# Fitting a nanobody to a charged loop and its flanking helices

A protein surface that mixes charges with aromatic rings poses a double problem: a binder has to cover the greasy parts while replacing the water it strips from the polar ones. The site studied here, on a DXP reductoisomerase C-terminal domain-containing protein from an unclassified Synechococcus, spread arginines, aspartates and tryptophans across a loop and its flanking helices.

Target sequence: MGLAAAGRQGGTMPAVLNAANEQTVDLFLEEHIHFLDIPRLIERTCDQHRQDWRGAPDLELVLQVDGWARQRVGELQVGPSTDSSAHPL

Starting nanobody (VHH) sequence: QVQLQESGGGLVQAGGSLRLSCKASGITVSTYLMTWYRQAPGKERELVALILTGGSTFTVDSVKGRFTISRDNVQNTVYLEMNNLKPEDTAVYYCNAWHSRTGADYWGQGTQVTVSS

Predicted complex (target, then binder):
Amino acid sequence: MGLAAAGRQGGTMPAVLNAANEQTVDLFLEEHIHFLDIPRLIERTCDQHRQDWRGAPDLELVLQVDGWARQRVGELQVGPSTDSSAHPL
Amino acid sequence: QVQLQESGGGLVQAGGSLRLSCKASGITVSTYLMTWYRQAPGKERELVALILTGGSTFTVDSVKGRFTISRDNVQNTVYLEMNNLKPEDTAVYYCNAWHSRTGADYWGQGTQVTVSS
């Protein structure tokens, strides 16, 4: 269930998807990430938004989740990875 | 039964500070999208600040640097710390709790904030 399904979910998800897509493409063009990182980072960002998803959002909420998604992509590409050992906390 | 109870409003001089509280019962605030809204007379209700389930916080540009939202999971309470208040901040402030999985949507009764010049 990939990026197309996230876009069809409605509510705040299309804004998160679009913002993450724009941010990852920018990072790719600036040579901070590889091409295959684009869909991976978008999917992780959308997955993390699911707990905060809201239907019929007002405009201000849309703007805030857009900003969150852009920030989150940046954090995910430089932040902690899943390369921790098989003994996570 | 779910209740959100706002408190901490009142009359304050411009430049002053207030801290609003939203105490919840019947839900656990850390699993909800918690938002402060405000509504001035004759105006539409507007979003002021929110805190995501993961703890990230956001405030709208008109209050950025002056208002801070926070959450205390032990007290099951969300706060709005308001500094350098201005007359245009005069409004009824409402706490909202939204659950993404169930669609549950709870509102408090509101607390009045009045900022005199």

All structures and binding effects below were computed, and only experiments could confirm them. Residues are numbered sequentially along each chain, not by an antibody scheme. Each round edited the running best, initially the starting nanobody, whose binding loops are called CDR1, CDR2 and CDR3.

## CDR3 and the target loop

Round 1 made S100N in CDR3. The binder's Ser100 had hydrogen-bonded to the backbone of target Arg50 and Gln51 and rested against Asp52 and Trp53. Here S100N lowered predicted binding. The variant could not be placed reliably on the target; perhaps the longer amide could not reproduce the hydroxyl's bonding geometry.

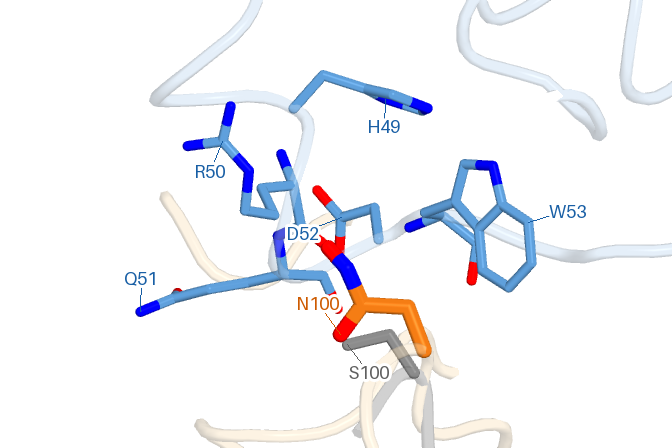
S100N beside target Arg50 to Trp53, with the old side chain in gray, the new one in orange and target residues in blue. Throughout, dashed lines are the polar contacts of just the one model drawn; the text counts only contacts that most of the models share.

Round 2 tried N96Y, replacing a CDR3 asparagine that hydrogen-bonded to target Arg54. The variant's computed affinity was lower than that of the running best. No dependable complex emerged, though a bulky ring may have fitted poorly beside the arginine.

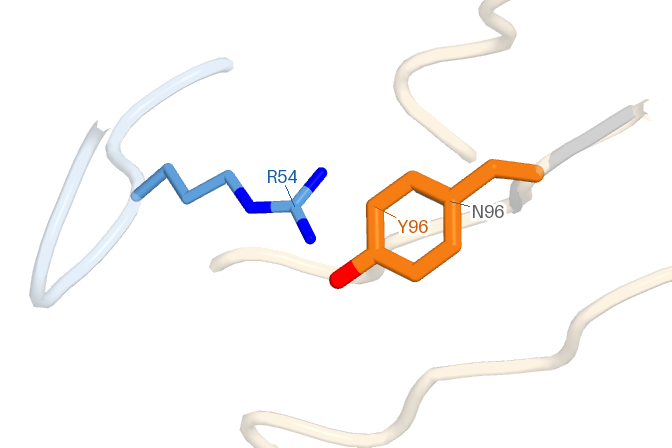
N96Y near target Arg54, overlaid on the earlier design's pose.

## CDR2 and CDR3 around target Asp52 and Trp68

Round 3 introduced T53S in CDR2. The threonine had touched and hydrogen-bonded to target Gln51 and Asp52, with a backbone bond to Asp52 as well. The short version for T53S: binding was expected to be worse. Its contacts were uncertain, but serine keeps the hydroxyl, which suggested that the missing methyl group had supplied packing or oriented the side chain.

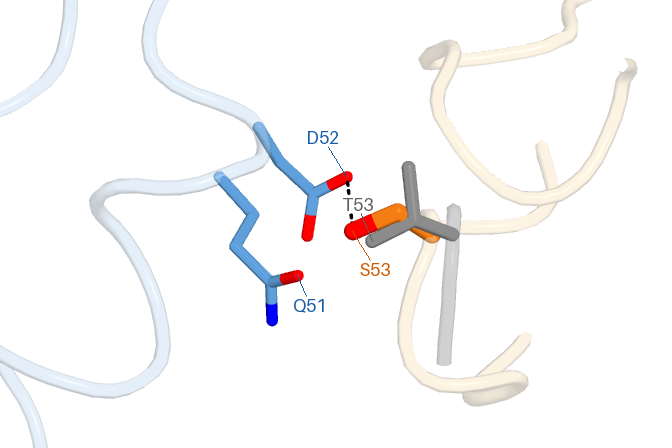
T53S with target Gln51 and Asp52.

Round 4 tested L52N, at a CDR2 leucine lying against target Asp52 and Trp68. Swapped into the running best, L52N impaired modelled binding. The binder's position was unresolved; a shorter, polar amide probably covered the tryptophan less well.

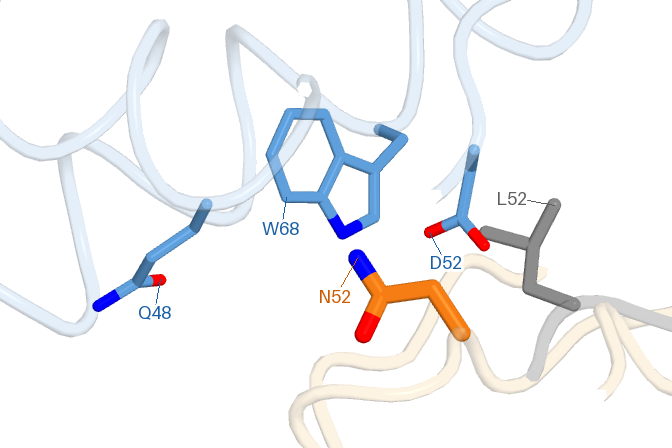
L52N among target Gln48, Asp52 and Trp68.

Round 5 made S56D, where a CDR2 serine only grazed target Trp68. Given S56D, predicted binding rose, and the edit was carried forward. The aspartate lay against Trp68 and hydrogen-bonded to it, plausibly because a carboxylate is a good acceptor for the indole NH. The binder's Ser100 also gained packing against target Gln51.

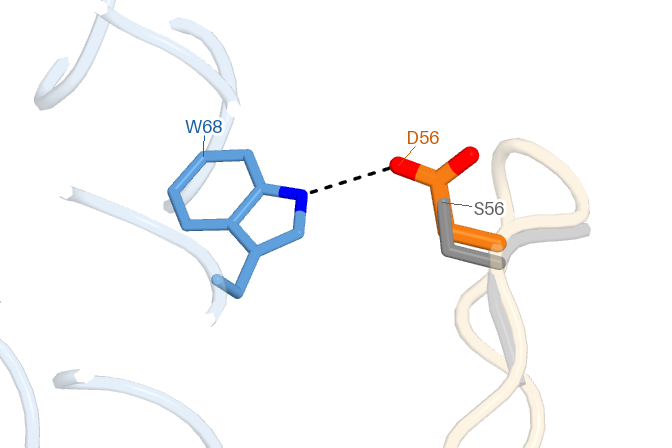
S56D beside target Trp68.

Round 6 combined T59L/S100K. Thr59 in CDR2 had only brushed target Gln64, while the binder's Ser100 held the target stretch from Arg50 to Trp53. In this variant, predicted recognition of the target was far poorer, with no trustworthy arrangement of the complex. Lysine may have been repelled by target Arg50, but neither edit was tested alone.

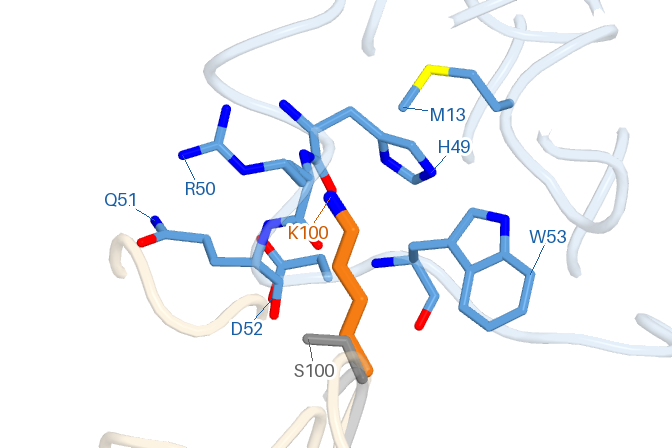
S100K near target Arg50 to Trp53, superimposed on the earlier pose.

Round 7 paired W98Y/S100Y in CDR3. The binder's Trp98 had leaned on target Trp53 and Arg54 and hydrogen-bonded to the Trp53 backbone; its Ser100 still bonded to the backbone of target Arg50 and Gln51. Here the pair greatly raised predicted binding, and both edits joined the running best.

The new Tyr98 kept the packing but bonded to the backbone of target Gly55 instead. The new Tyr100 hydrogen-bonded to target Arg50 and spread across Arg50, Gln51 and Trp53. Elsewhere, binder Leu50 reached target Leu61, and binder Asn96 lost its bond to target Arg54. Flat rings tipped with hydroxyls seemed to suit this mixed surface, although the credit could not be divided between them.

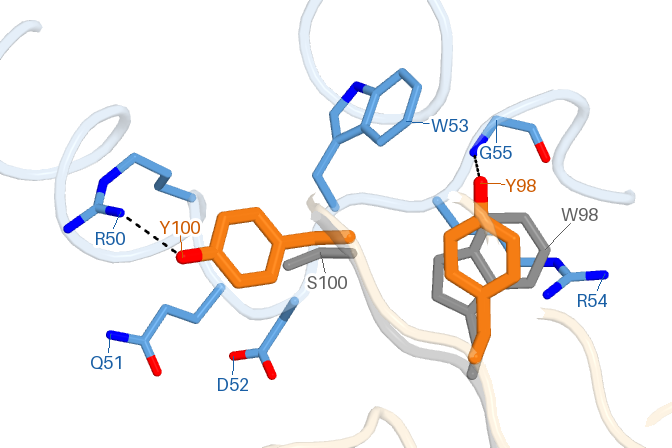
W98Y/S100Y along target Arg50 to Gly55.

Round 8 tried L52E/Y98S. The leucine had contacted target Asp52 and Trp68, and the tyrosine target Trp53, Arg54 and Gly55. Modelled affinity fell far below that of the running best, and no clear binding mode appeared. Glutamate may have repelled Asp52, while serine would have given up the ring's packing.

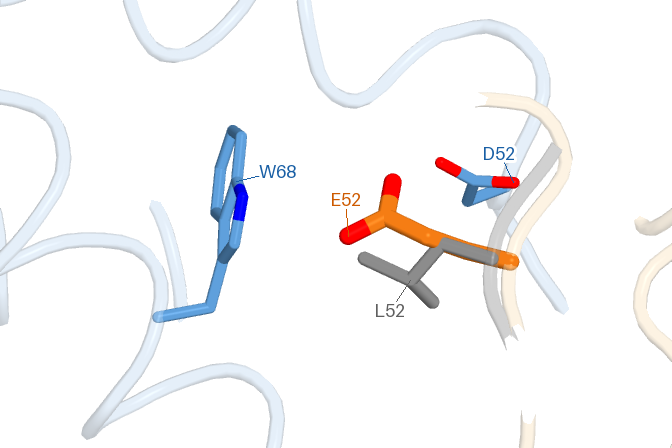
L52E with target Asp52 and Trp68, laid onto the earlier pose.

Round 9 made T53V/Y100L, replacing side chains that hydrogen-bonded to target Asp52 and Arg50, respectively. In short, the prediction was much worse binding. New contacts could not be assigned, but both edits removed hydroxyls, possibly leaving charged target groups without partners.

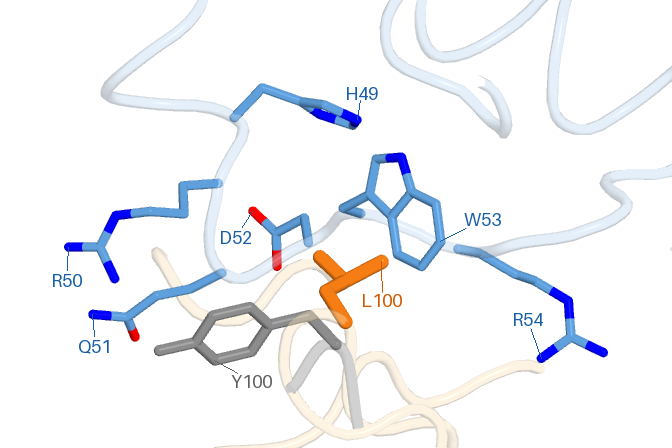
Y100L near target Arg50, Gln51 and Trp53, overlaid on the earlier pose.

## From target Leu61 to the arginines and back

Round 10 tested L50I, at a CDR2 leucine touching target Leu61 and Gln64. The swap left computed binding about the same and was not kept. Isoleucine retained only the Gln64 contact, suggesting that this position's contact with Leu61 mattered little.

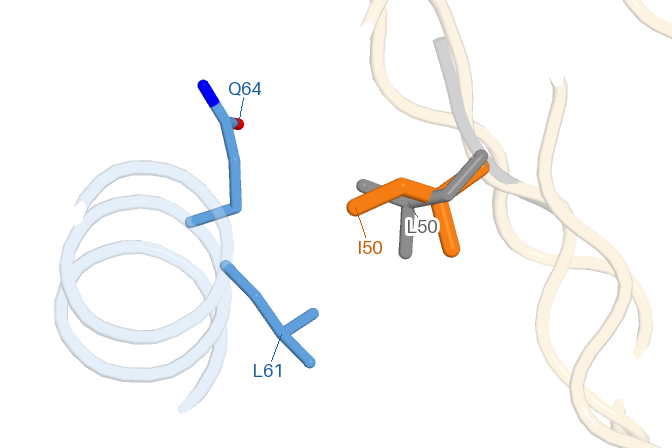
L50I beside target Leu61 and Gln64.

Round 11 introduced Y100R, replacing the ring that bonded to target Arg50 and also covered Gln51 and Trp53. With Y100R, predicted binding dropped steeply. The complex was poorly defined; losing the ring and placing a positive charge beside Arg50 were both plausible costs.

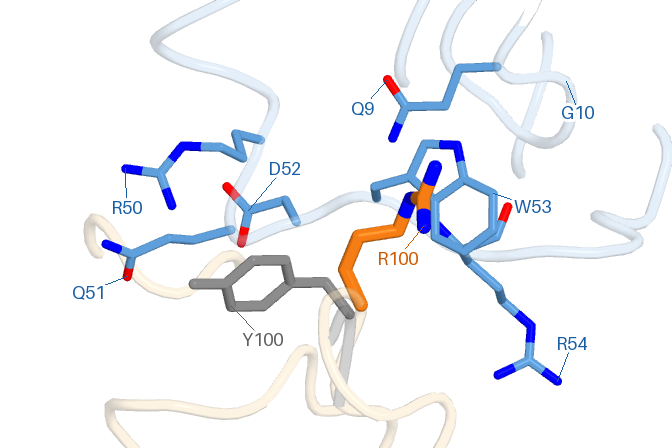
Y100R near target Arg50 to Arg54, superimposed on the earlier pose.

Round 12 made D105T, at the CDR3 aspartate that formed a salt bridge with target Arg54. In this variant, modelled recognition was much poorer. No reliable structure resulted, but a neutral threonine cannot balance arginine's charge, which probably explained the loss.

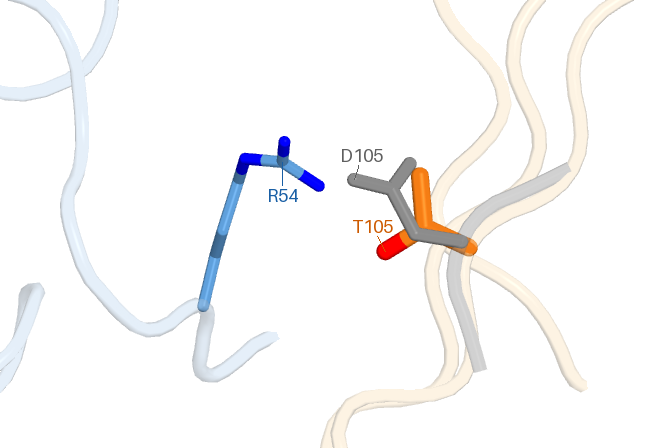
D105T with target Arg54, laid onto the earlier pose.

Round 13 combined L52P/Y98H. The leucine had bridged target Asp52 and Trp68, while the tyrosine lay along target Trp53 to Gly55. Here the edits sharply lowered predicted binding and left the contacts uncertain. Proline might have distorted CDR2, and the shorter histidine might have fallen short of Gly55.

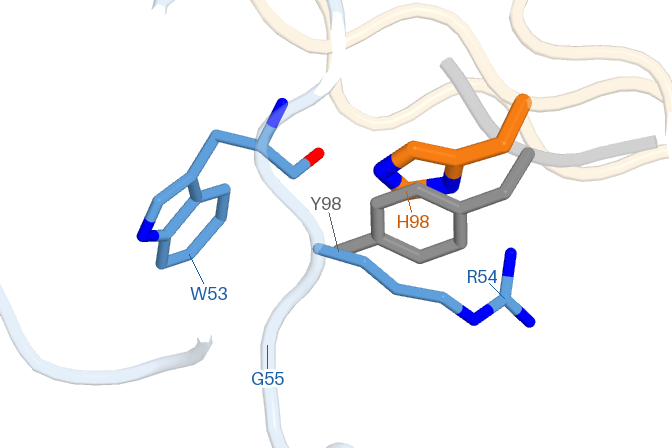
Y98H beside target Trp53, Arg54 and Gly55.

Round 14 tried T53L/Y98E, changing the threonine bonded to target Asp52 and the ring against target Trp53 and Arg54. Expected affinity was far lower than that of the running best, with no convincing placement. Any attraction between glutamate and Arg54 apparently failed to offset the lost ring, the lost threonine hydroxyl, or both.

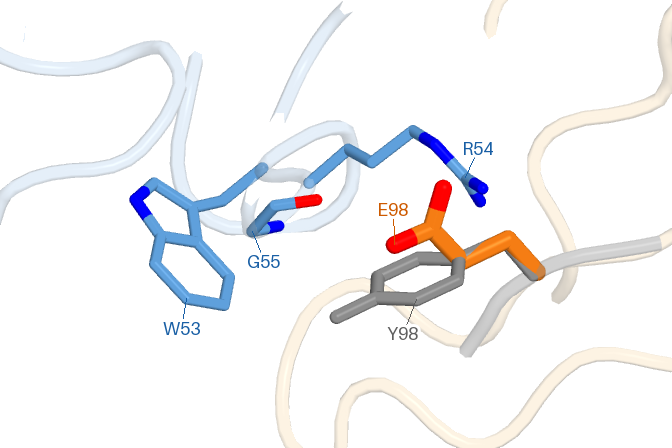
Y98E near target Trp53 to Gly55, overlaid on the earlier pose.

Round 15 made T53S/Y98F, removing a methyl from the threonine nestled against target Gln51 and Asp52, and the hydroxyl from the tyrosine bonded to target Gly55. The short version: far worse predicted binding. This time the contacts could be read. Serine kept the bonds to Asp52 but lost the packing, whereas phenylalanine kept its packing but lost the Gly55 bond. Binder Leu50 also parted from target Leu61. Since T53S alone had hurt an earlier design, the tyrosine hydroxyl could not be given all the blame.

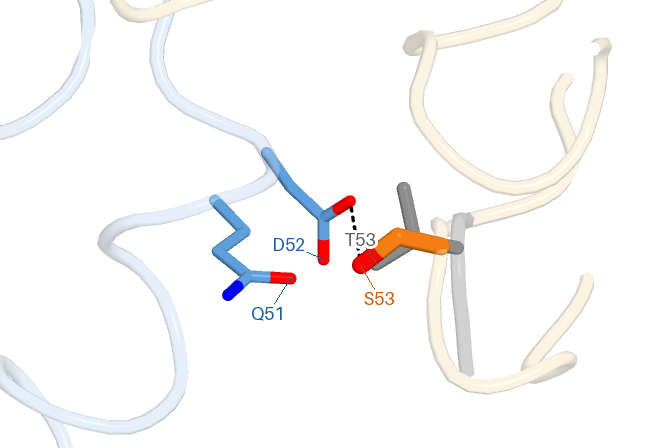
T53S beside target Gln51 and Asp52.

Round 16 paired L33I/Y98T. Both Leu33 in CDR1 and Tyr98 in CDR3 had pressed against target Arg54. Swapped into the running best, the pair severely impaired computed binding. The geometry was unresolved, but either edit could have loosened the packing around the arginine.

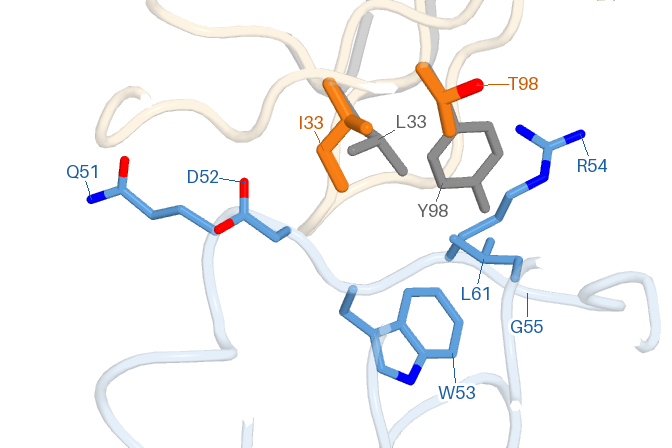
L33I/Y98T near target Trp53, Arg54 and Gly55, superimposed on the earlier pose.

Round 17 tested D105W, at the salt-bridge partner of target Arg54. Given this edit, predicted binding fell a long way, and no credible complex was found. With both small and large neutral replacements faring badly, the missing charge was the simplest explanation.

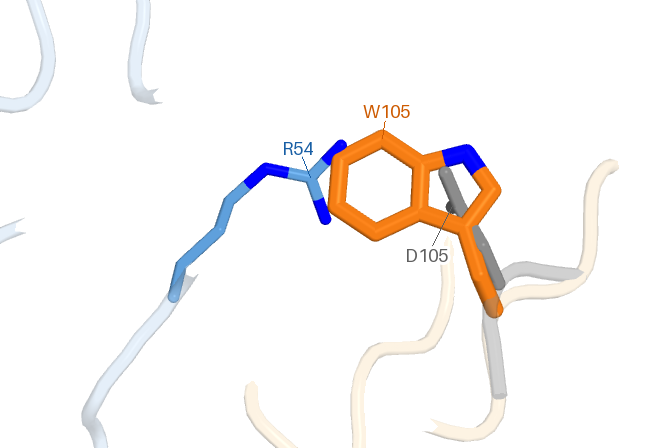
D105W with target Arg54, laid onto the earlier pose.

Round 18 made L50G, removing the side chain that touched target Leu61 and Gln64. In the L50G variant, modelled recognition was better, and it became the running best. Glycine made no lasting target contact. Binder Phe58 traded target Trp68 for Leu61, while binder Asp56 settled against Trp68. The vacated space may have let these neighbours sit better, which isoleucine's bulk would not have allowed, though the contacts alone did not establish this.

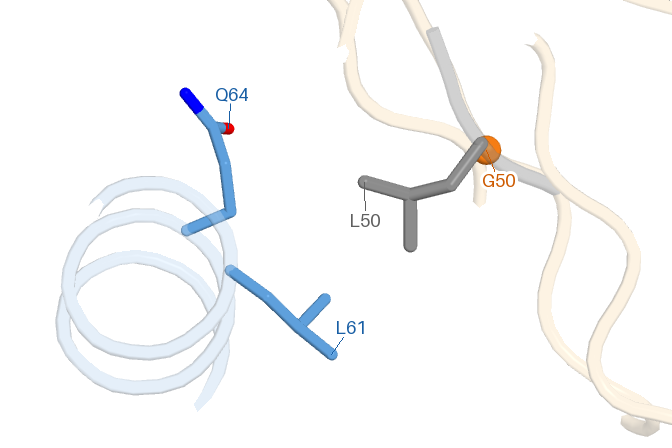
L50G beside target Leu61 and Gln64.

Round 19 introduced L33N, at the CDR1 leucine resting on target Arg54. Here L33N greatly lowered predicted binding. No firm contacts could be identified; a polar amide was probably a poor match for the arginine's hydrocarbon stem.

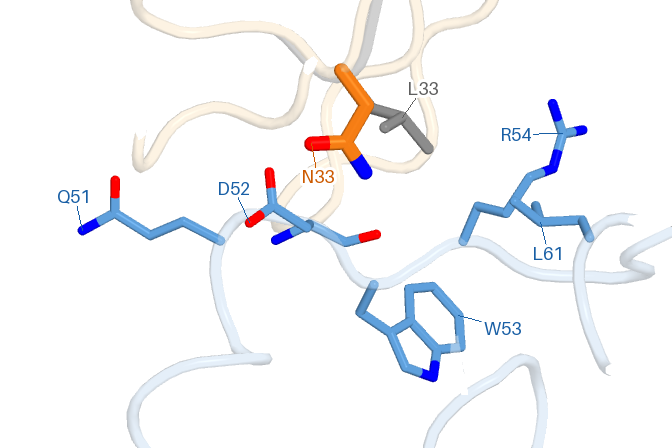
L33N near target Gln51 to Arg54 and Leu61, overlaid on the earlier pose.

## The whole interface

The overall best design carried L50G/S56D/W98Y/S100Y. It was predicted to bind far better than the starting nanobody, and its interface was modelled with confidence.

Final sequence: QVQLQESGGGLVQAGGSLRLSCKASGITVSTYLMTWYRQAPGKERELVAGILTGGDTFTVDSVKGRFTISRDNVQNTVYLEMNNLKPEDTAVYYCNAYHYRTGADYWGQGTQVTVSS

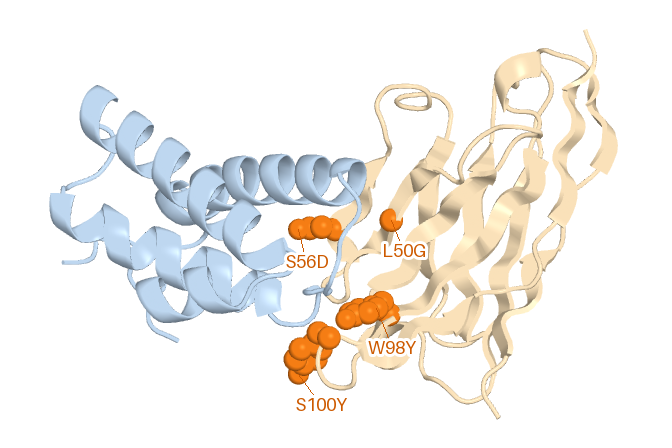
The final complex, with the target in pale blue, the binder in pale orange and the side chains that differ from the start as orange spheres.

The predictions favored surrounding target Arg54 with a negative charge from binder Asp105, a hydrophobic side chain from Leu33 and a ring from Tyr98. They also favored tyrosines together at binder positions 98 and 100. The first bonded to the backbone of target Gly55, and the second covered target Arg50, Gln51 and Trp53, although its hydrogen bond to Arg50 was absent from the final model.

In CDR2, the predictions preferred threonine at 53, offering both methyl and hydroxyl near target Asp52, with a hydrophobic Leu52 and a hydrogen-bond-accepting Asp56 against target Trp68. Binder position 50 did best without a side chain, with Phe58 covering target Leu61 and Gln64. In the framework, Tyr37 bonded to target Asp58, and Leu47 and Val60 lay against target Glu60, but these positions were never varied.

The changes to avoid, as far as the predictions went, were neutralizing binder position 105, putting a positive charge at 100 or a bulky ring at 96, trimming the threonine at 53, and making either leucine at 33 or 52 polar.